The target was a tyrosine kinase from Enterobacteriaceae, possibly a single domain of it.

Target sequence: MDLPLEAKAVLDSMVNIDAQLNELTFKEAEISKLFTKAHPAYRTLLEKRKALEDEKAKLNGRVTAMPKTQQEIVRLTRDVESGQQVYMQLLINSRS

Starting nanobody binder, numbered sequentially along the chain: QVQLQESGGGLVQAGGSLRLSCAASGSVFGIWSMDWDRQAPGKQRELVATIIRGGITAYADSVKGRFTISRDNAKNTVYLQMNSLKPEDTAVYYCNARVRGRGGGYKYYWGQGTQVTVSS

Computed backbone of the complex, before any changes:
Amino acid sequence: MDLPLEAKAVLDSMVNIDAQLNELTFKEAEISKLFTKAHPAYRTLLEKRKALEDEKAKLNGRVTAMPKTQQEIVRLTRDVESGQQVYMQLLINSRS
Amino acid sequence: QVQLQESGGGLVQAGGSLRLSCAASGSVFGIWSMDWDRQAPGKQRELVATIIRGGITAYADSVKGRFTISRDNAKNTVYLQMNSLKPEDTAVYYCNARVRGRGGGYKYYWGQGTQVTVSS
């Protein structure tokens, strides 16, 4: 199953952003136990999340310009990679 | 901590074939993609072919239909089958592993390169 190099580049970027957003979700769960949203550490996390969401929105525009088959490959691959990361984090947390 | 070892380069006449190998060792679990890049003298390095986790492949237009990337997961080795070689394919070919970090981002590991020379 092949992608054009340009589509692969978009997939690489989106998988990277998805991974960063997933990590921020786990970090927020920890931070919220210690700090309110007014605390600078919490606000820094929220600012980073917004920047990543903004970048993701731009990349989504590039995905919707792809042929449907390529869009499905990108979305399915992202879902698998994101789910794998969440599963590994839950395993780590359940053993600690 | 990924180590990459390329092999299979050499001298070949136009129209000929070569198969490059890139064996990965070390912390290979985190590898997102294995890439082949090439660099001709005086030119910038260019991505030639890539294979990602799950087996999805992509090729530069200049090699599509002539080059095939494949992977043997048991050996942690990626191959580049190069057919119908042209003098413009002459370059040092580099293997690259792109590894995802836990919090995102990519870390890149490069092989030493293998010379491919195509004579007319």

All structures, and all judgments of whether binding rose, fell or held, were computed rather than measured.

The first candidate changed the binder's serine 33 to glutamate and tyrosine 106 to arginine. Ser33 had grazed target Lys8, while Tyr106 lay against target Asp12 and Asn16 and hydrogen-bonded to the Asp12 backbone. Compared with the parent, the best design so far, the pair produced looser predicted binding. No reliable pose emerged, and neither swap could be blamed alone.

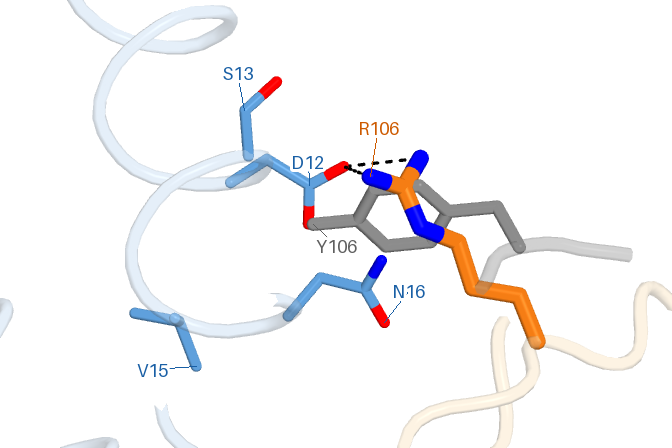
Tyrosine 106 to arginine near target Asp12, Val15 and Asn16, with the old side chain gray, the new one orange and target residues blue. Here and below, any dashes link polar atoms that lie close in one sampled model; the text counts only contacts that most of the models share.

Next came threonine 50 to asparagine, in the binder's CDR2. Thr50 had both packed against target Lys8 and hydrogen-bonded to it. With this swap, predicted affinity slipped. The pose was uncertain, but asparagine, though still polar, may have lacked the branched shape that fitted threonine against the lysine.

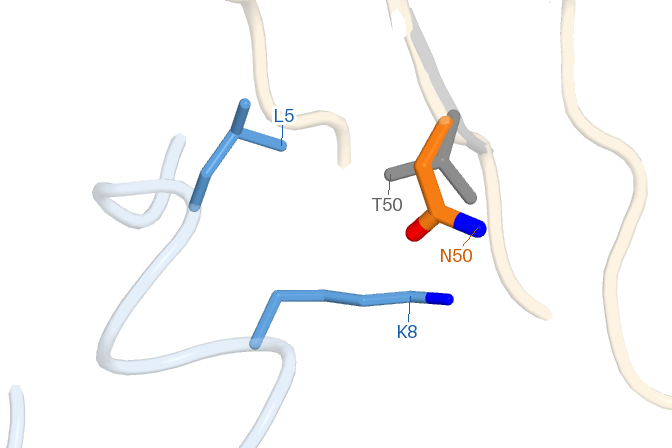
Threonine 50 to asparagine, overlaid on the parent's pose beside target Leu5 and Lys8.

Binder tryptophan 32 to tyrosine was paired with isoleucine 52 to glutamate. Trp32 had covered target Leu11, Val15, Thr77 and Glu81 and hydrogen-bonded to Asp12; Ile52 had rested on target Lys8. The model suggested that affinity ended lower than before. It offered no dependable pose, though a smaller ring or the loss of isoleucine's nonpolar surface could have weakened packing.

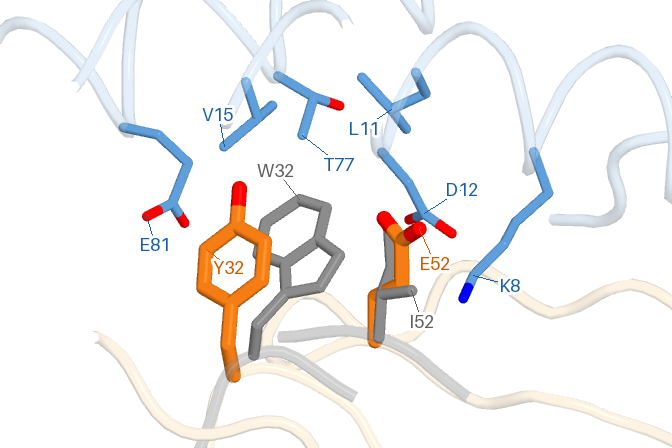
Tryptophan 32 to tyrosine and isoleucine 52 to glutamate, overlaid on the parent's pose near target Lys8, Leu11, Asp12 and Val15.

Another candidate took the binder's alanine 58 to serine and arginine 98 to glycine. Ala58 had nestled against target Leu5 and Lys8. Arg98 had formed a salt bridge with target Asp12, while sitting near the like-charged Lys8. This set underperformed the parent in prediction. Its placement was unresolved, but removing the bridge and putting a hydroxyl beside a leucine were both plausible costs.

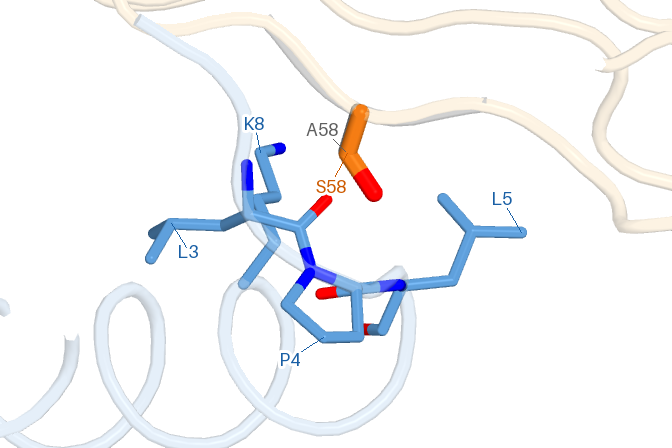
Alanine 58 to serine, overlaid on the parent's pose near target Leu5 and Lys8.

Binder alanine 58 to proline was then tried with glycine 104 to phenylalanine. Ala58 had met target Leu5 and Lys8, and Gly104 had only skimmed target Asn16, Ala19 and Gln20. This binder was predicted to engage the target less tightly than the parent. No trustworthy pose was found; either swap could have restricted the backbone's shape.

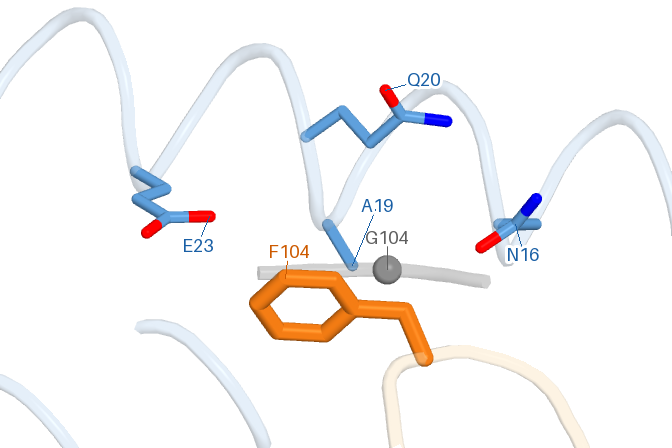
Glycine 104 to phenylalanine near target Asn16, Ala19, Gln20 and Glu23.

The binder's tyrosine 59 to methionine came with glycine 105 to tyrosine. Tyr59 had leaned on target Asp2, and the Gly105 backbone had hydrogen-bonded to target Asn16. Predicted affinity was compromised. Without a settled pose, the contacts gave no explanation.

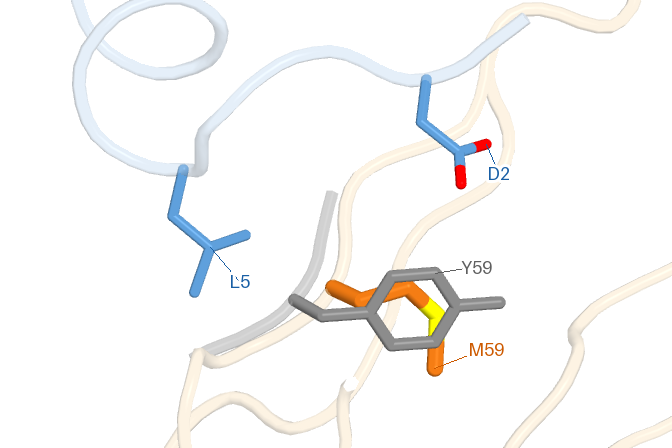
Tyrosine 59 to methionine near target Asp2 and Leu5.

Arginine 100 to tyrosine was made alone, in the binder's CDR3. Arg100 had touched target Val15 and formed a salt bridge with Glu81. Against the parent, the swap produced far tighter predicted binding, and this candidate became the new parent. Tyr100 packed against target Ala19, Gln85, Met88 and Ile92, and hydrogen-bonded to Gln89 and the Gln85 backbone. Binder Tyr106 gained packing on target Val15 and Ala19, although the binder's hydrogen bonds to the Asp12 backbone and from Gly105 to Asn16 were lost. An aromatic ring seated on this partly nonpolar helical surface was apparently worth more than the salt bridge.

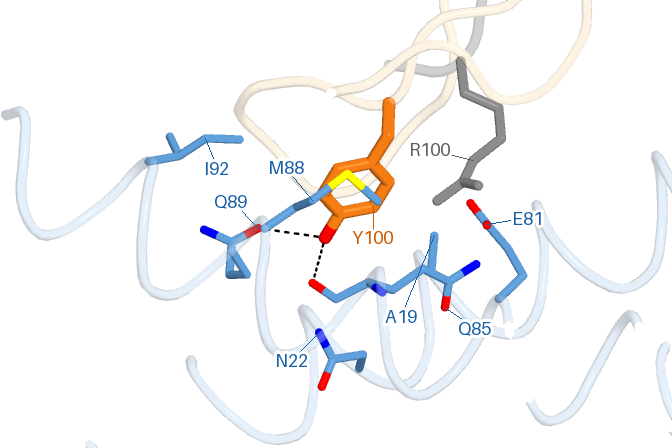
Arginine 100 to tyrosine among target Ala19, Glu81, Gln85, Met88, Gln89 and Ile92.

On that parent, binder glycine 101 to valine was combined with tyrosine 106 to alanine. Gly101 had brushed target Gln89 and Ile92. Tyr106 had covered target Val15, Asn16 and Ala19 and hydrogen-bonded to Glu81 and Gln85. Predicted affinity fell steeply. The pose was undetermined, but alanine was probably too short to replace the ring's contacts, and valine may have strained the loop.

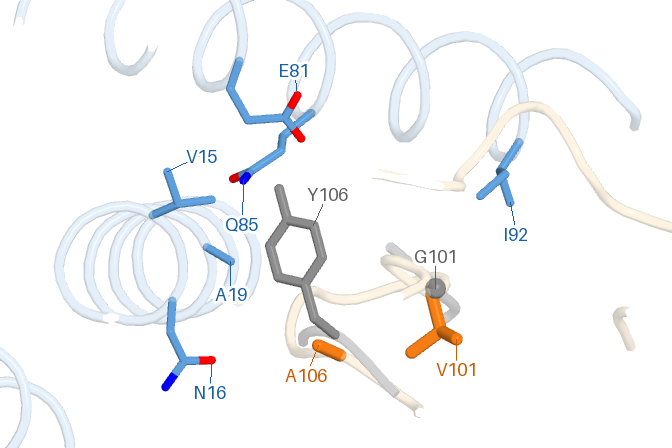
Tyrosine 106 to alanine and glycine 101 to valine near target Val15, Asn16, Ala19, Glu81, Gln85 and Ile92.

Binder glycine 103 to threonine altered a residue that had scarcely reached target Glu23. The model suggested that affinity stayed about where it was, and the parent was retained. Thr103 made the same faint contact, so the position probably lay too far out to matter much.

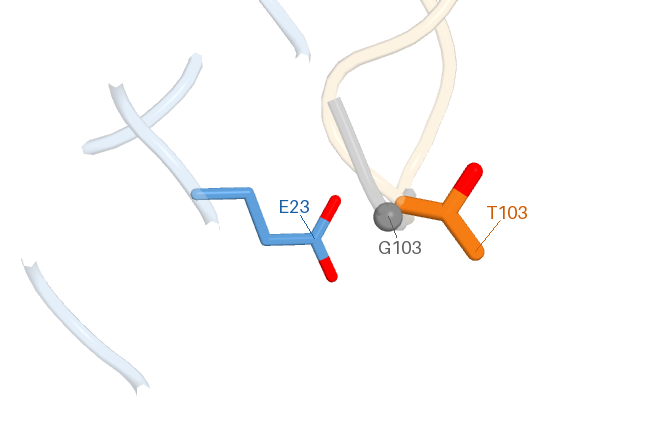
Glycine 103 to threonine near target Glu23.

The next candidate took binder tryptophan 32 to leucine and threonine 57 to arginine. Trp32 had packed on target Leu11, Val15, Thr77 and Glu81, with a hydrogen bond to Asp12. Thr57 had paired backbone to backbone with target Met1 and Leu3 and hydrogen-bonded to Asp2. The set was predicted to underperform the parent badly. No credible pose resulted. Leucine lacked the indole's breadth and hydrogen-bond donor, and arginine may have disturbed the backbone pairing.

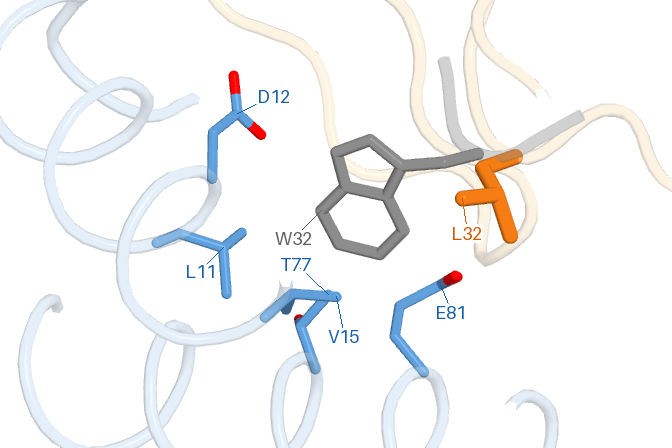
Tryptophan 32 to leucine near target Leu11, Asp12, Val15, Thr77 and Glu81.

Binder threonine 50 to tyrosine went in alongside tyrosine 106 to serine. Thr50 had held target Lys8, and Tyr106 had reached from target Val15, Asn16 and Ala19 across to Glu81 and Gln85. This binder was expected to engage the target much less tightly than the parent. It could not be placed with confidence; crowding at the lysine and lost packing at binder position 106 were both possible causes.

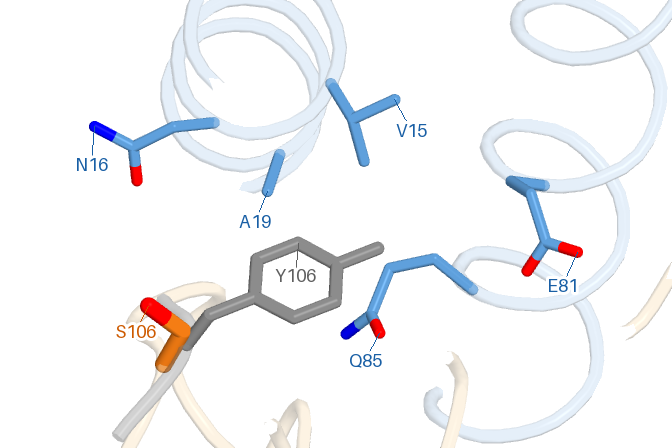
Tyrosine 106 to serine near target Val15, Asn16, Ala19, Glu81 and Gln85.

Arginine 102 to glutamate reversed the charge of a binder residue that had lain against target Ile92. Predicted affinity was compromised. Glu102 only grazed Ile92, suggesting that arginine's long chain had supplied useful packing, though its charge may also have mattered.

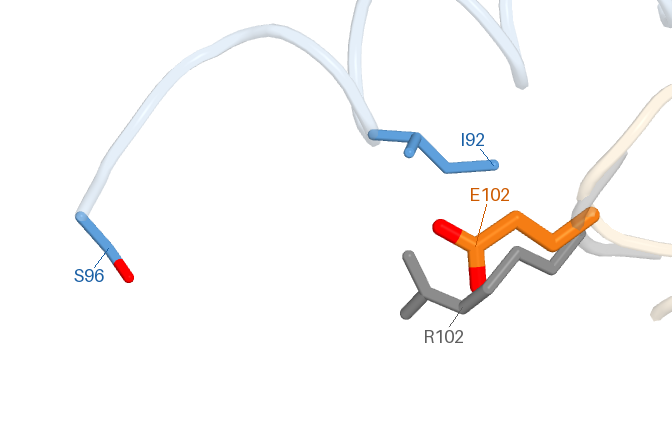
Arginine 102 to glutamate near target Ile92 and Ser96.

Binder glycine 103 to proline was joined by tyrosine 106 to tryptophan. Gly103 had been at the fringe of target Glu23; Tyr106 had packed on target Val15, Asn16 and Ala19 and bonded to Glu81 and Gln85. The pair produced roughly equivalent predicted binding and was not carried forward. Pro103 skimmed target Glu23 and Lys27, while Trp106 packed on target Asp12, Val15 and Asn16 and hydrogen-bonded to the Asp12 backbone. Binder Tyr100 shifted from target Met88 toward Gln20 and Glu23, so gains and losses seemed to cancel.

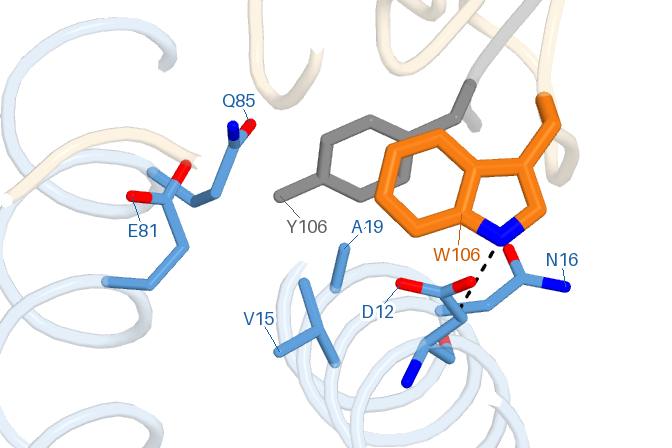
Tyrosine 106 to tryptophan near target Asp12, Val15, Asn16, Ala19, Glu81 and Gln85.

Binder arginine 98 to lysine was then paired with tyrosine 106 to leucine. Arg98 had packed on target Asp12, and Tyr106 had spanned target Val15, Asn16, Ala19, Glu81 and Gln85. Predicted affinity climbed, making this candidate the parent. Lys98 still lay on target Asp12, though near the like-charged Lys8. Leu106 packed on target Asn16 and hydrogen-bonded to it through its backbone. Binder Tyr100 took over the hydrogen bonds to target Glu81 and Gln85, and binder Phe29 gained contact with target Ile92. Leucine may have made room for Tyr100, but the effects of the two swaps were not separated.

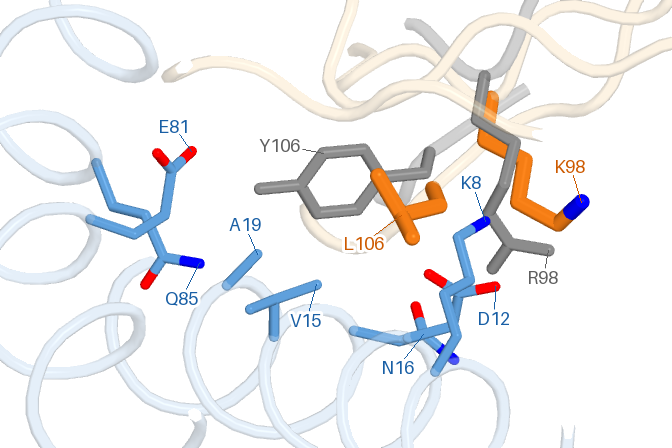
Tyrosine 106 to leucine and arginine 98 to lysine near target Lys8, Asp12, Asn16, Glu81 and Gln85.

From there, binder tryptophan 32 to phenylalanine was tried with aspartate 35 to isoleucine. Trp32 had packed on target Leu11, Val15 and Glu81 and hydrogen-bonded to Asp12; Asp35 had formed a salt bridge with target Lys8. The model suggested that affinity ended far lower than before. Phe32 lay against target Glu81, Gln84 and Gln85, and Ile35 found no lasting partner. Binder Ser33 and Thr50 also lost their hydrogen bonds to target Lys8. The ring's displacement and the loss of the lysine's polar partners probably outweighed a new salt bridge from binder Lys98 to target Asp12.

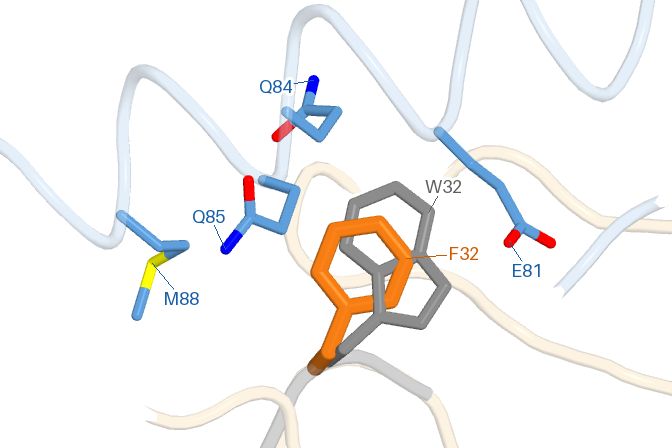
Tryptophan 32 to phenylalanine near target Glu81, Gln84, Gln85 and Met88, with the parent overlaid on the new pose.

Binder tryptophan 32 to phenylalanine was also combined with glycine 105 to leucine. Trp32 had linked target Leu11, Asp12, Val15 and Glu81, while Gly105 had lightly touched target Asn16, Ala19 and Gln20. In prediction, this set fell far short of the parent. Phe32 kept target Val15 and Glu81 but lost Leu11 and the Asp12 hydrogen bond, and Leu105 packed on target Gln20. Binder Phe29 left target Leu91 and Ile92, and binder Ser33 lost its bond to target Lys8. The missing indole was a likely cause, although Trp32 was never swapped alone.

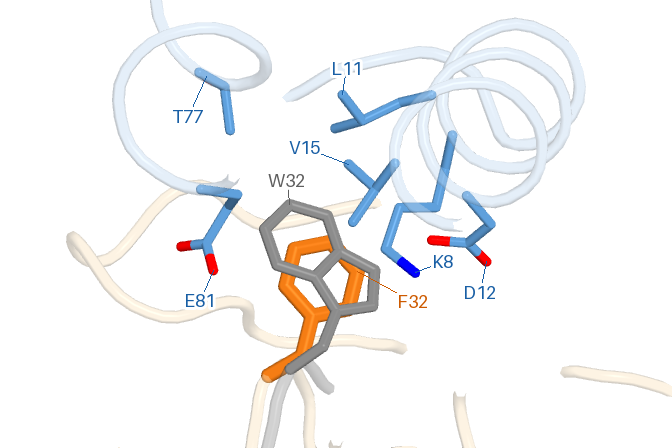
Tryptophan 32 to phenylalanine near target Leu11, Asp12, Val15 and Glu81.

The best design overall carried arginine 100 to tyrosine, arginine 98 to lysine and tyrosine 106 to leucine. It had a confidently modelled interface and was predicted to bind far better than the start.

Final sequence: QVQLQESGGGLVQAGGSLRLSCAASGSVFGIWSMDWDRQAPGKQRELVATIIRGGITAYADSVKGRFTISRDNAKNTVYLQMNSLKPEDTAVYYCNAKVYGRGGGLKYYWGQGTQVTVSS

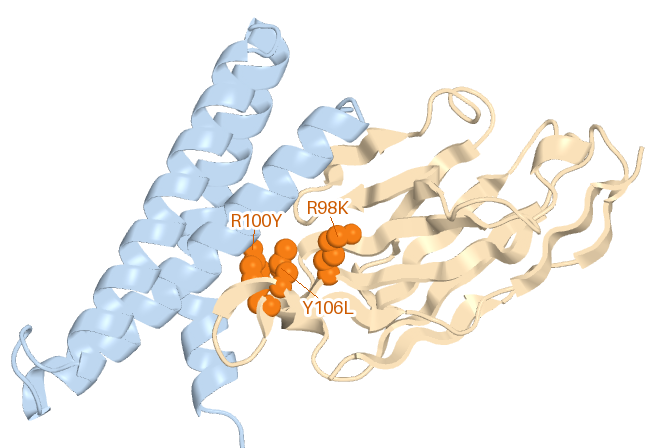
The final complex, with the target pale blue, the binder pale orange and side chains that differ from the start as orange spheres.

The predictions favored a binder that laid aromatic rings on the target's helices. The clearest gain came from tyrosine at binder position 100, which finally packed on target Ala19 and Met88 and hydrogen-bonded to Glu81 and Gln85. Tryptophan was favored at binder position 32, covering target Leu11 and Val15 and bonding to Asp12. Target Lys8 was best met by compact polar partners, the binder's Ser33, Asp35 and Thr50. Binder Thr57 paired with the backbone at the target's N-terminus, binder Arg53 formed a salt bridge with target Glu81, and binder Phe29 and Arg102 covered target Ile92. Leucine at binder position 106 did well alongside lysine at 98, and position 103 tolerated change.

The predictions argued against asparagine at binder position 50 and glutamate at 102. On the weaker evidence of paired swaps, they also disfavored shrinking the binder's Trp32, placing very small residues at 98 or 106, making Asp35 nonpolar, replacing Ala58, and adding bulk at glycines 101, 104 or 105.